# Shaping a minibinder for an SCP domain

How can one small protein satisfy a surface that mixes exposed backbone, aromatic rings and charged side chains? Each calls for different chemistry, and burying a polar group without a partner carries a cost. Here the target is an SCP domain-containing protein from flowering plants (Mesangiospermae), and the binder has 69 residues.

Target sequence: MTFPCLACLILPLNAQDSPQDYLNAHNQARAAVGVGPMTWDNKVAAFAQNYASQRAGDCNLVHSSNRPYGENLAKSSGDLSGKDAVKLWVDEKAFYDYNSNSCAAGKQCGHYTQVVWRNSVRLGCAKVKCNNGGTFIGCNYDPPGNFVGQRPY

Starting binder: QTYGWDLLDEDELGKNPEAHRANYRYMKRVLKALRDRLDRGEDSPALRKEYEVRKALTEEAKRYLEKLQ

Predicted complex (target, then binder):
Amino acid sequence: MTFPCLACLILPLNAQDSPQDYLNAHNQARAAVGVGPMTWDNKVAAFAQNYASQRAGDCNLVHSSNRPYGENLAKSSGDLSGKDAVKLWVDEKAFYDYNSNSCAAGKQCGHYTQVVWRNSVRLGCAKVKCNNGGTFIGCNYDPPGNFVGQRPY
Amino acid sequence: QTYGWDLLDEDELGKNPEAHRANYRYMKRVLKALRDRLDRGEDSPALRKEYEVRKALTEEAKRYLEKLQ
């Protein structure tokens, strides 16, 4: 008996927070509009992890300062998976009008436009549990997107 | 319970004039690299489409920069 390795006998938890979970969700949305995939970048991910750790104390939904990257944030009072955070951002597509490059009044579309930003090719994300029991998730994008006056694709 | 996500700050990278200029320079480099590949004979429908899409986006970025003058 080669004992099946202990890792092989332990089914992975379906937490949906792995780098591949973030990538798959982004790349599915990108493929839907004909944009090439992103790849995971450890330097970008280290930035996202460091910033998420800074937010764990207060869980406040505040962008990082002096960042060289695009940035999408999400939080929840309970658990929030990485996959579901990306879904929240992508769902803004419903309010986005590509032909005018505009967002429906009273809505936000900038999380979606960053997800599908053609020129953003490196992704890094992190999730932390906040002191209040909630969840803070951030993704960073290199090069940054959401330049005013420019279409994402 | 899912709760909130951040608003993009209009004064962040997306409105910064120097960031826009740097982005435009980068877009021109990408466009030139695609043109060079086409000129070398790497001609496929996908490459041609990528070139035309990026050409249109680069022209859009240029128009925005002209409005900032």

All structures and outcomes below are computed predictions, and real binding may differ. Each variant changes the binder and is compared with the running best, initially the starting design.

## 1. L7D/A56R

Problem: Loop residue L7 packs against target Q108 and hydrogen-bonds through its backbone to target H63. A56, in the second helix, makes no lasting contact. What does L7D/A56R do?

Solution: The predicted effect is positive, and this becomes the running best. D7 only grazes Q108, while R56 hydrogen-bonds to target Y98 and the backbone of target Y153. Arginine's reach plausibly helps, though neither change is tested alone.

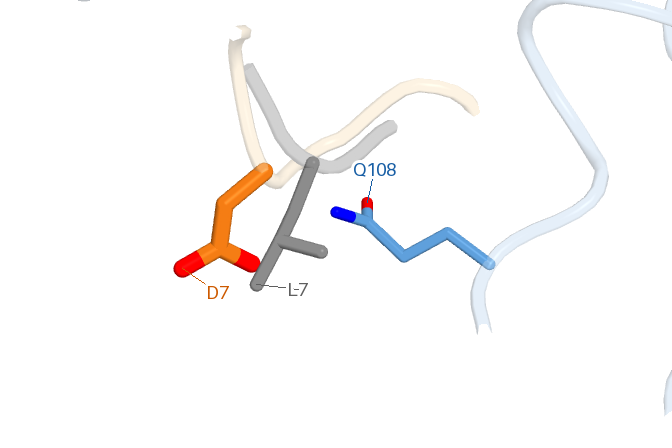
L7D near target Q108, with the old side chain gray, the new one orange and target residues blue. These views use one predicted model apiece and draw its polar contacts as dashes; the description keeps to bonds found in a majority of the models.

## 2. L8V/E60R

Problem: Loop residue L8 grazes target Q108. E60, in the second helix, forms a salt bridge with target R151 and hydrogen-bonds to its backbone. How does L8V/E60R fare?

Solution: It is strongly disfavored by the calculation and is dropped. No reliable binding arrangement emerges. Placing arginine opposite R151 probably turns attraction into repulsion, but V8 may contribute.

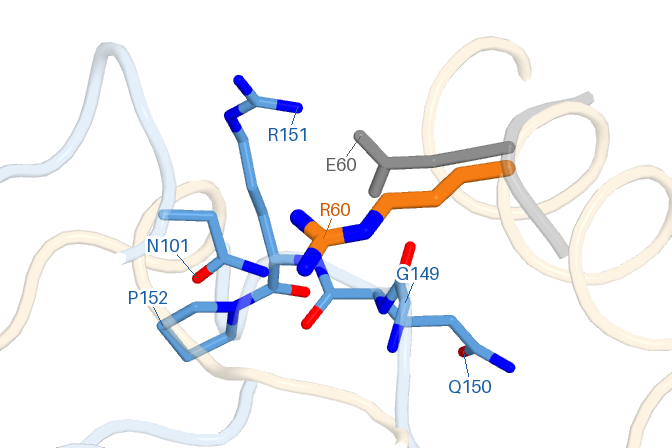
E60R, overlaid on the earlier pose, near target Q150, R151 and P152.

## 3. Y26W

Problem: Y26, in the first helix, rests against target N119 and P143. What follows from Y26W?

Solution: The change is expected to hurt, so tyrosine stays. W26 touches the same residues, leaving the loss unexplained by contacts. The larger ring may fit less comfortably.

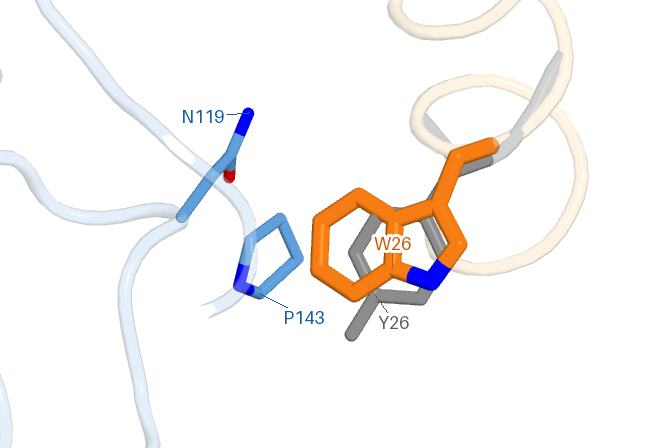
Y26W beside target N119 and P143.

## 4. Y3D/W5F/D6I

Problem: In the binder's strand, Y3 packs against target S76, L80 and L88, while W5 touches target A74, L88 and H111 and hydrogen-bonds to E92. Loop residue D6 hydrogen-bonds to target H63, H111 and the L73 backbone. What does Y3D/W5F/D6I do?

Solution: The predicted effect is neutral, and the running best stands. D3 hydrogen-bonds to target S76 and S77, F5 pairs with the K75 backbone, and I6 meets L88, W89 and H111. The strand apparently slips along the target, letting isoleucine take over the nonpolar patch.

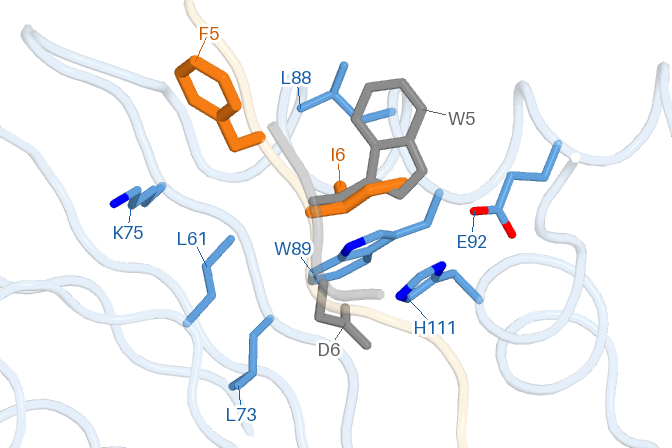
W5F and D6I, with the old binder overlaid on the new pose, near target K75, L88, W89 and H111.

## 5. L13M/Y26P

Problem: Loop residue L13 touches target P144, and Y26 lies against target N119 and P143. How does L13M/Y26P compare?

Solution: It is predicted to destabilize the complex severely and is discarded. The binder finds no dependable placement. Proline removes the ring and may disrupt the first helix, although M13's share is unknown.

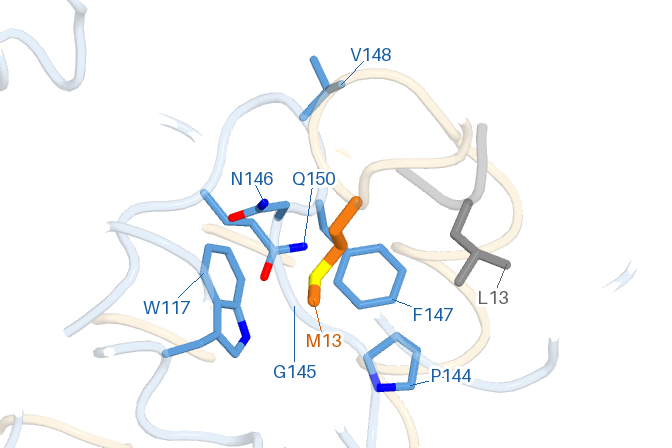
L13M, overlaid on the earlier pose, near target P144 and F147.

## 6. Y26E/A61H

Problem: Y26 contacts target N119 and P143, while A61, in the second helix, sits against target Q150. What happens with Y26E/A61H?

Solution: The predicted effect is strongly negative, with no trustworthy docked structure, and neither change is kept. Glutamate may be a poor substitute for a packing ring, histidine may crowd Q150, or both.

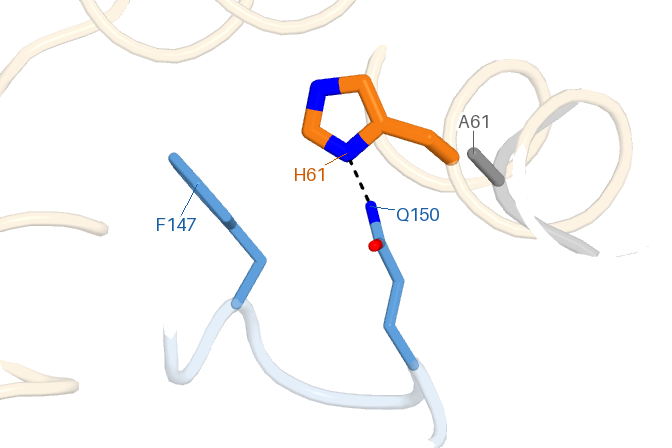
A61H near target F147 and Q150.

## 7. W5F

Problem: Strand residue W5 packs against target A74, L88 and H111 and hydrogen-bonds to target E92. What does W5F do alone?

Solution: The calculation favors it, making it the running best. F5 loses the E92 bond but keeps the packing and adds target W89. Binder D11 also gains a salt bridge to target R67. The smaller ring seems to suit this largely nonpolar patch.

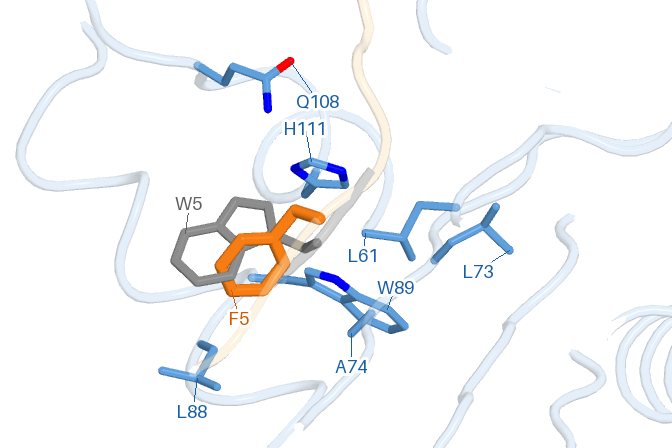
W5F among target A74, L88, W89 and H111.

## 8. Y3D/R54H

Problem: Y3 lies against target S76, L80 and L88. R54, in the second helix, packs against target R118 and hydrogen-bonds to N119. How does Y3D/R54H fare?

Solution: The pair is expected to hurt considerably and is set aside. D3 exchanges the leucine contacts for hydrogen bonds to target S77, H54 scarcely reaches N119, and binder Q1 loses contacts. Since Y3D also appears in neutral variant 4, shortening R54 is a plausible but unproven cause.

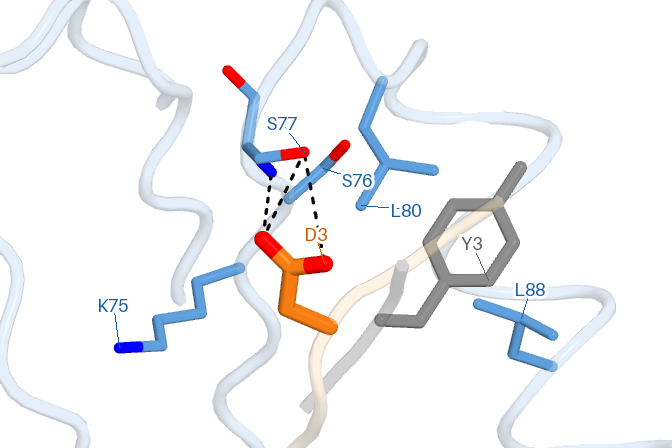
Y3D near target S76, S77, L80 and L88.

## 9. F5I/L13F/H20F

Problem: F5 touches target A74, L88, W89 and H111. L13 now meets target R67, P144 and F147, and H20, in the first helix, meets F147 and V148. What does F5I/L13F/H20F do?

Solution: The calculation heavily disfavors it, so the running best remains. I5 and F20 keep the same partners, but F13 makes only glancing contact, and binder G14 loses its backbone bond to target V148. A bulky ring may displace this loop, though no change is isolated.

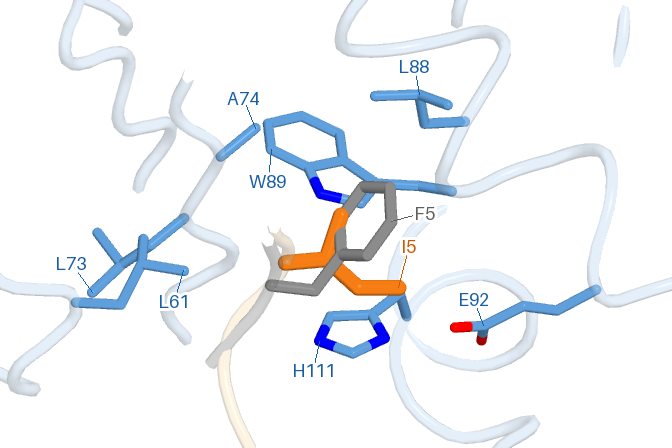
F5I among target A74, L88, W89 and H111.

## 10. D6I/H20Q

Problem: D6 hydrogen-bonds to target H63, H111 and the L73 backbone, and through its own backbone to Q108. H20 packs against target F147 and V148. What follows from D6I/H20Q?

Solution: The predicted effect is sharply negative, and both are dropped. I6 merely touches H63, and binder L8 loses its hold on Q108 and H111. Q20 keeps F147 and bonds to the V148 backbone. Losing aspartate's polar network probably costs something, here without the compensating L88 and W89 packing of variant 4.

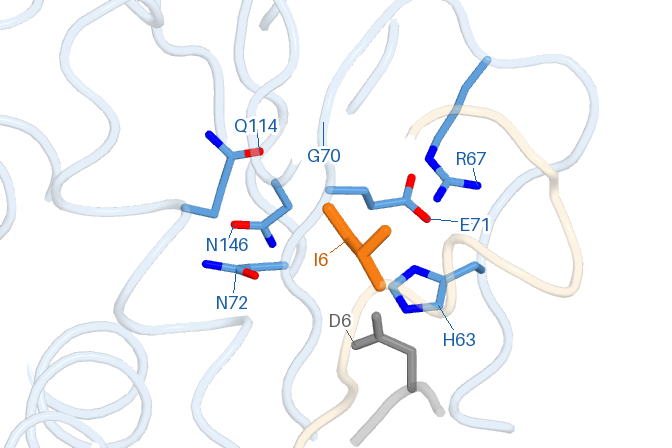
D6I, with the old binder overlaid on the new pose, near target H63, E71 and N72.

## 11. G4P

Problem: Strand residue G4 forms a backbone hydrogen bond with target K75. How does G4P compare?

Solution: It is predicted to destabilize the complex greatly, so glycine stays. The binder shifts, P4 only brushes target Q108 and H111, and binder Q1 loses contacts. Proline lacks a backbone NH and restricts the chain, which likely prevents strand pairing.

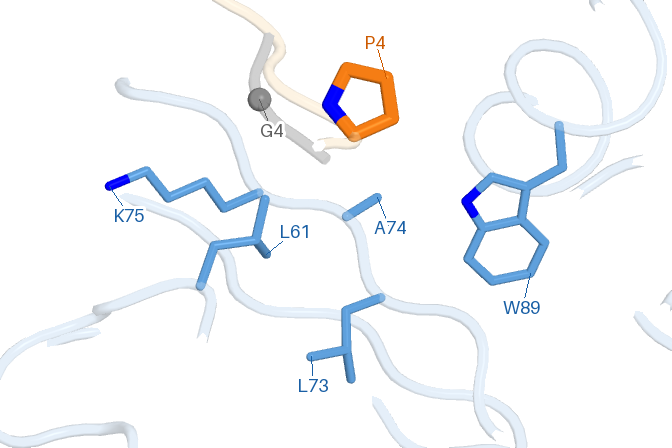
G4P near target L73, A74 and K75.

## 12. Q1H

Problem: Terminal Q1 hydrogen-bonds to target S76 and the G78 and D79 backbones, and packs against G78. What does Q1H do?

Solution: The calculation shows little preference, and Q1 stays. H1 retains only the G78 packing. The lost bonds may be worth little at a chain end, where water can replace them.

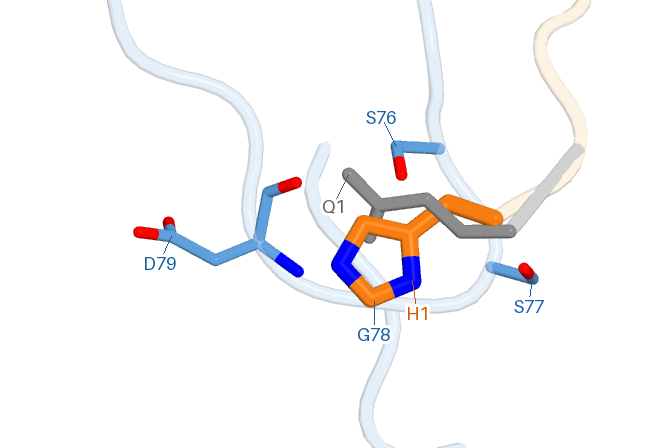
Q1H near target S76, G78 and D79.

## 13. G4D/D6F

Problem: G4 pairs with the target K75 backbone, while D6 bonds to target H63, L73, Q108 and H111. How does G4D/D6F fare?

Solution: Together they are expected to hurt and are not retained. D4 preserves the pairing and packs against K75, but F6 touches only target L61. The missing polar network is the likelier cause, though the changes are not separated.

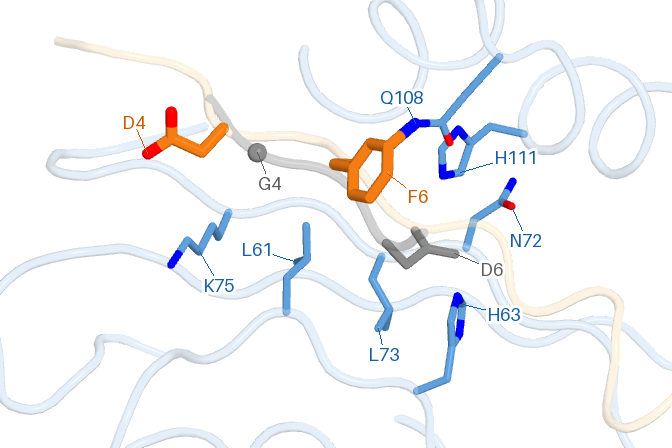
G4D and D6F near target L61, H63, K75 and H111.

## 14. L8E/V53I/Y64A

Problem: L8 now packs against target Q108, G110 and H111, with a backbone bond to Q108. In the second helix, V53 touches target R118 and Y64 touches target V148. What does L8E/V53I/Y64A do?

Solution: This variant is predicted to stabilize the complex and becomes the running best. E8 gives up H111 but adds a hydrogen bond to the G110 backbone. I53 still meets R118, A64 touches target G149, and binder D6 regains a backbone bond to H111. The extra polar bonding may help, but credit cannot be divided.

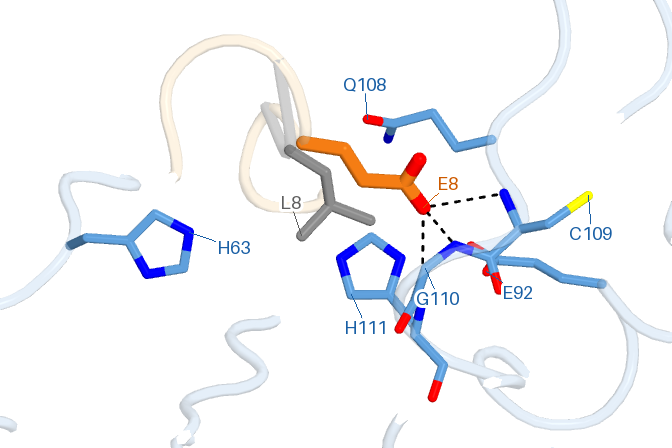
L8E near target Q108, G110 and H111.

## 15. D6I/I53V

Problem: D6 bonds to target H63, L73, Q108 and H111, and I53 packs against target R118. What happens with D6I/I53V?

Solution: The predicted effect is negative, leaving the running best in place. V53 keeps its partner, whereas I6 retains only packing and a backbone bond with H111. This again suggests that nonpolar side chains substitute poorly in aspartate's site, though V53 may contribute.

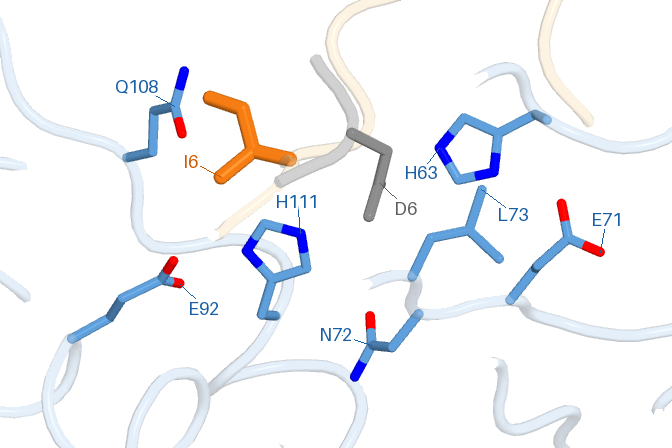
D6I near target H63, L73, Q108 and H111.

## 16. E8K

Problem: Loop residue E8 packs against target Q108 and G110 and hydrogen-bonds to both. How does the charge reversal E8K compare?

Solution: It is expected neither to help nor to hurt appreciably, so E8 stays. K8 keeps the Q108 bond and finds hydrogen bonds to target N72 and the E71 backbone. Either charge can apparently find partners here.

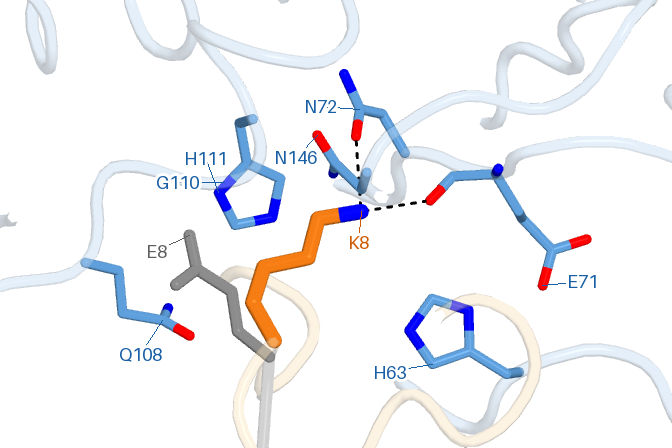
E8K near target E71, N72, Q108 and G110.

## 17. Q1I

Problem: Q1 hydrogen-bonds to target S76, G78 and D79. What does Q1I do?

Solution: The prediction is essentially unchanged, and glutamine is retained. Like histidine, I1 only packs against G78, reinforcing the inference that these terminal hydrogen bonds add little.

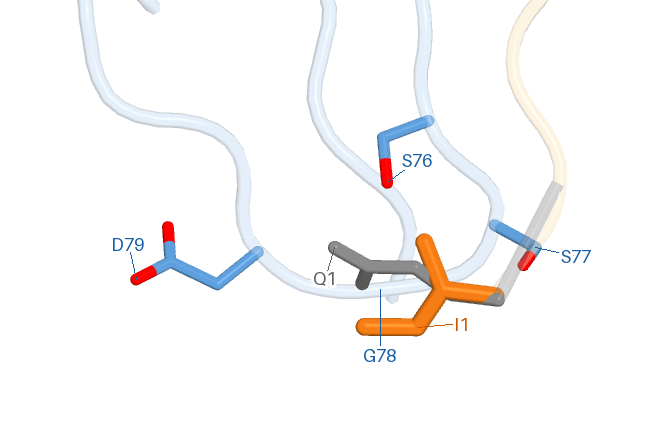
Q1I near target S76, G78 and D79.

## 18. E50I

Problem: E50, in the second helix, forms a salt bridge with target R118. What follows from E50I?

Solution: The calculation strongly disfavors this change, and E50 stays. No credible bound arrangement is found. Isoleucine cannot balance arginine's charge, so the salt bridge probably anchors this helix.

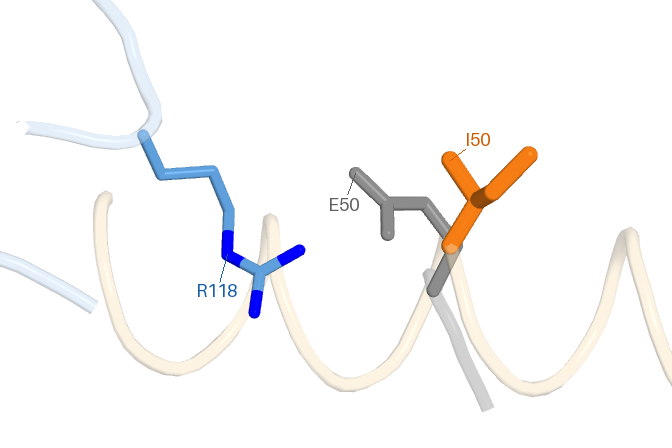
E50I, overlaid on the earlier pose, beside target R118.

## What this target wants

The overall best is variant 14, carrying W5F/L7D/L8E/V53I/A56R/Y64A. The calculation strongly favors it over the start and models its interface with confidence.

Final binder: QTYGFDDEDEDELGKNPEAHRANYRYMKRVLKALRDRLDRGEDSPALRKEYEIRKRLTEEAKRALEKLQ

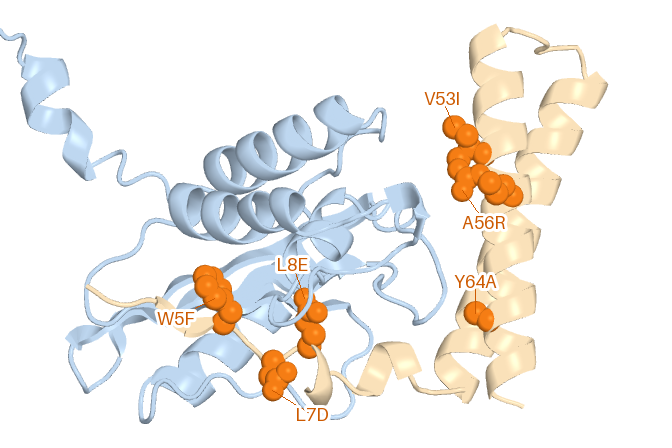
The final complex, with the target pale blue, the binder pale orange and side chains that differ from the start as orange spheres.

The predictions favor a binder strand that pairs with target K75 through position 4 and presents phenylalanine at position 5 to target A74, L88, W89 and H111. Next to it, they favor aspartate at position 6 for target H63 and H111, although that evidence comes from combined changes.

Along the helices, the predictions favor glutamate at position 50 opposite target R118, and tyrosine over tryptophan at position 26 against target N119 and P143. Combined changes give weaker support to binder E60 opposite target R151, long polar R54 and R56 reaching target N119 and Y98, and L13 against target P144 and F147.

Binder position 1 appears tolerant, and position 8 accepts either charge. The predictions argue against proline in the pairing strand, nonpolar residues in aspartate's site, and removing the acidic partners of the target's arginines.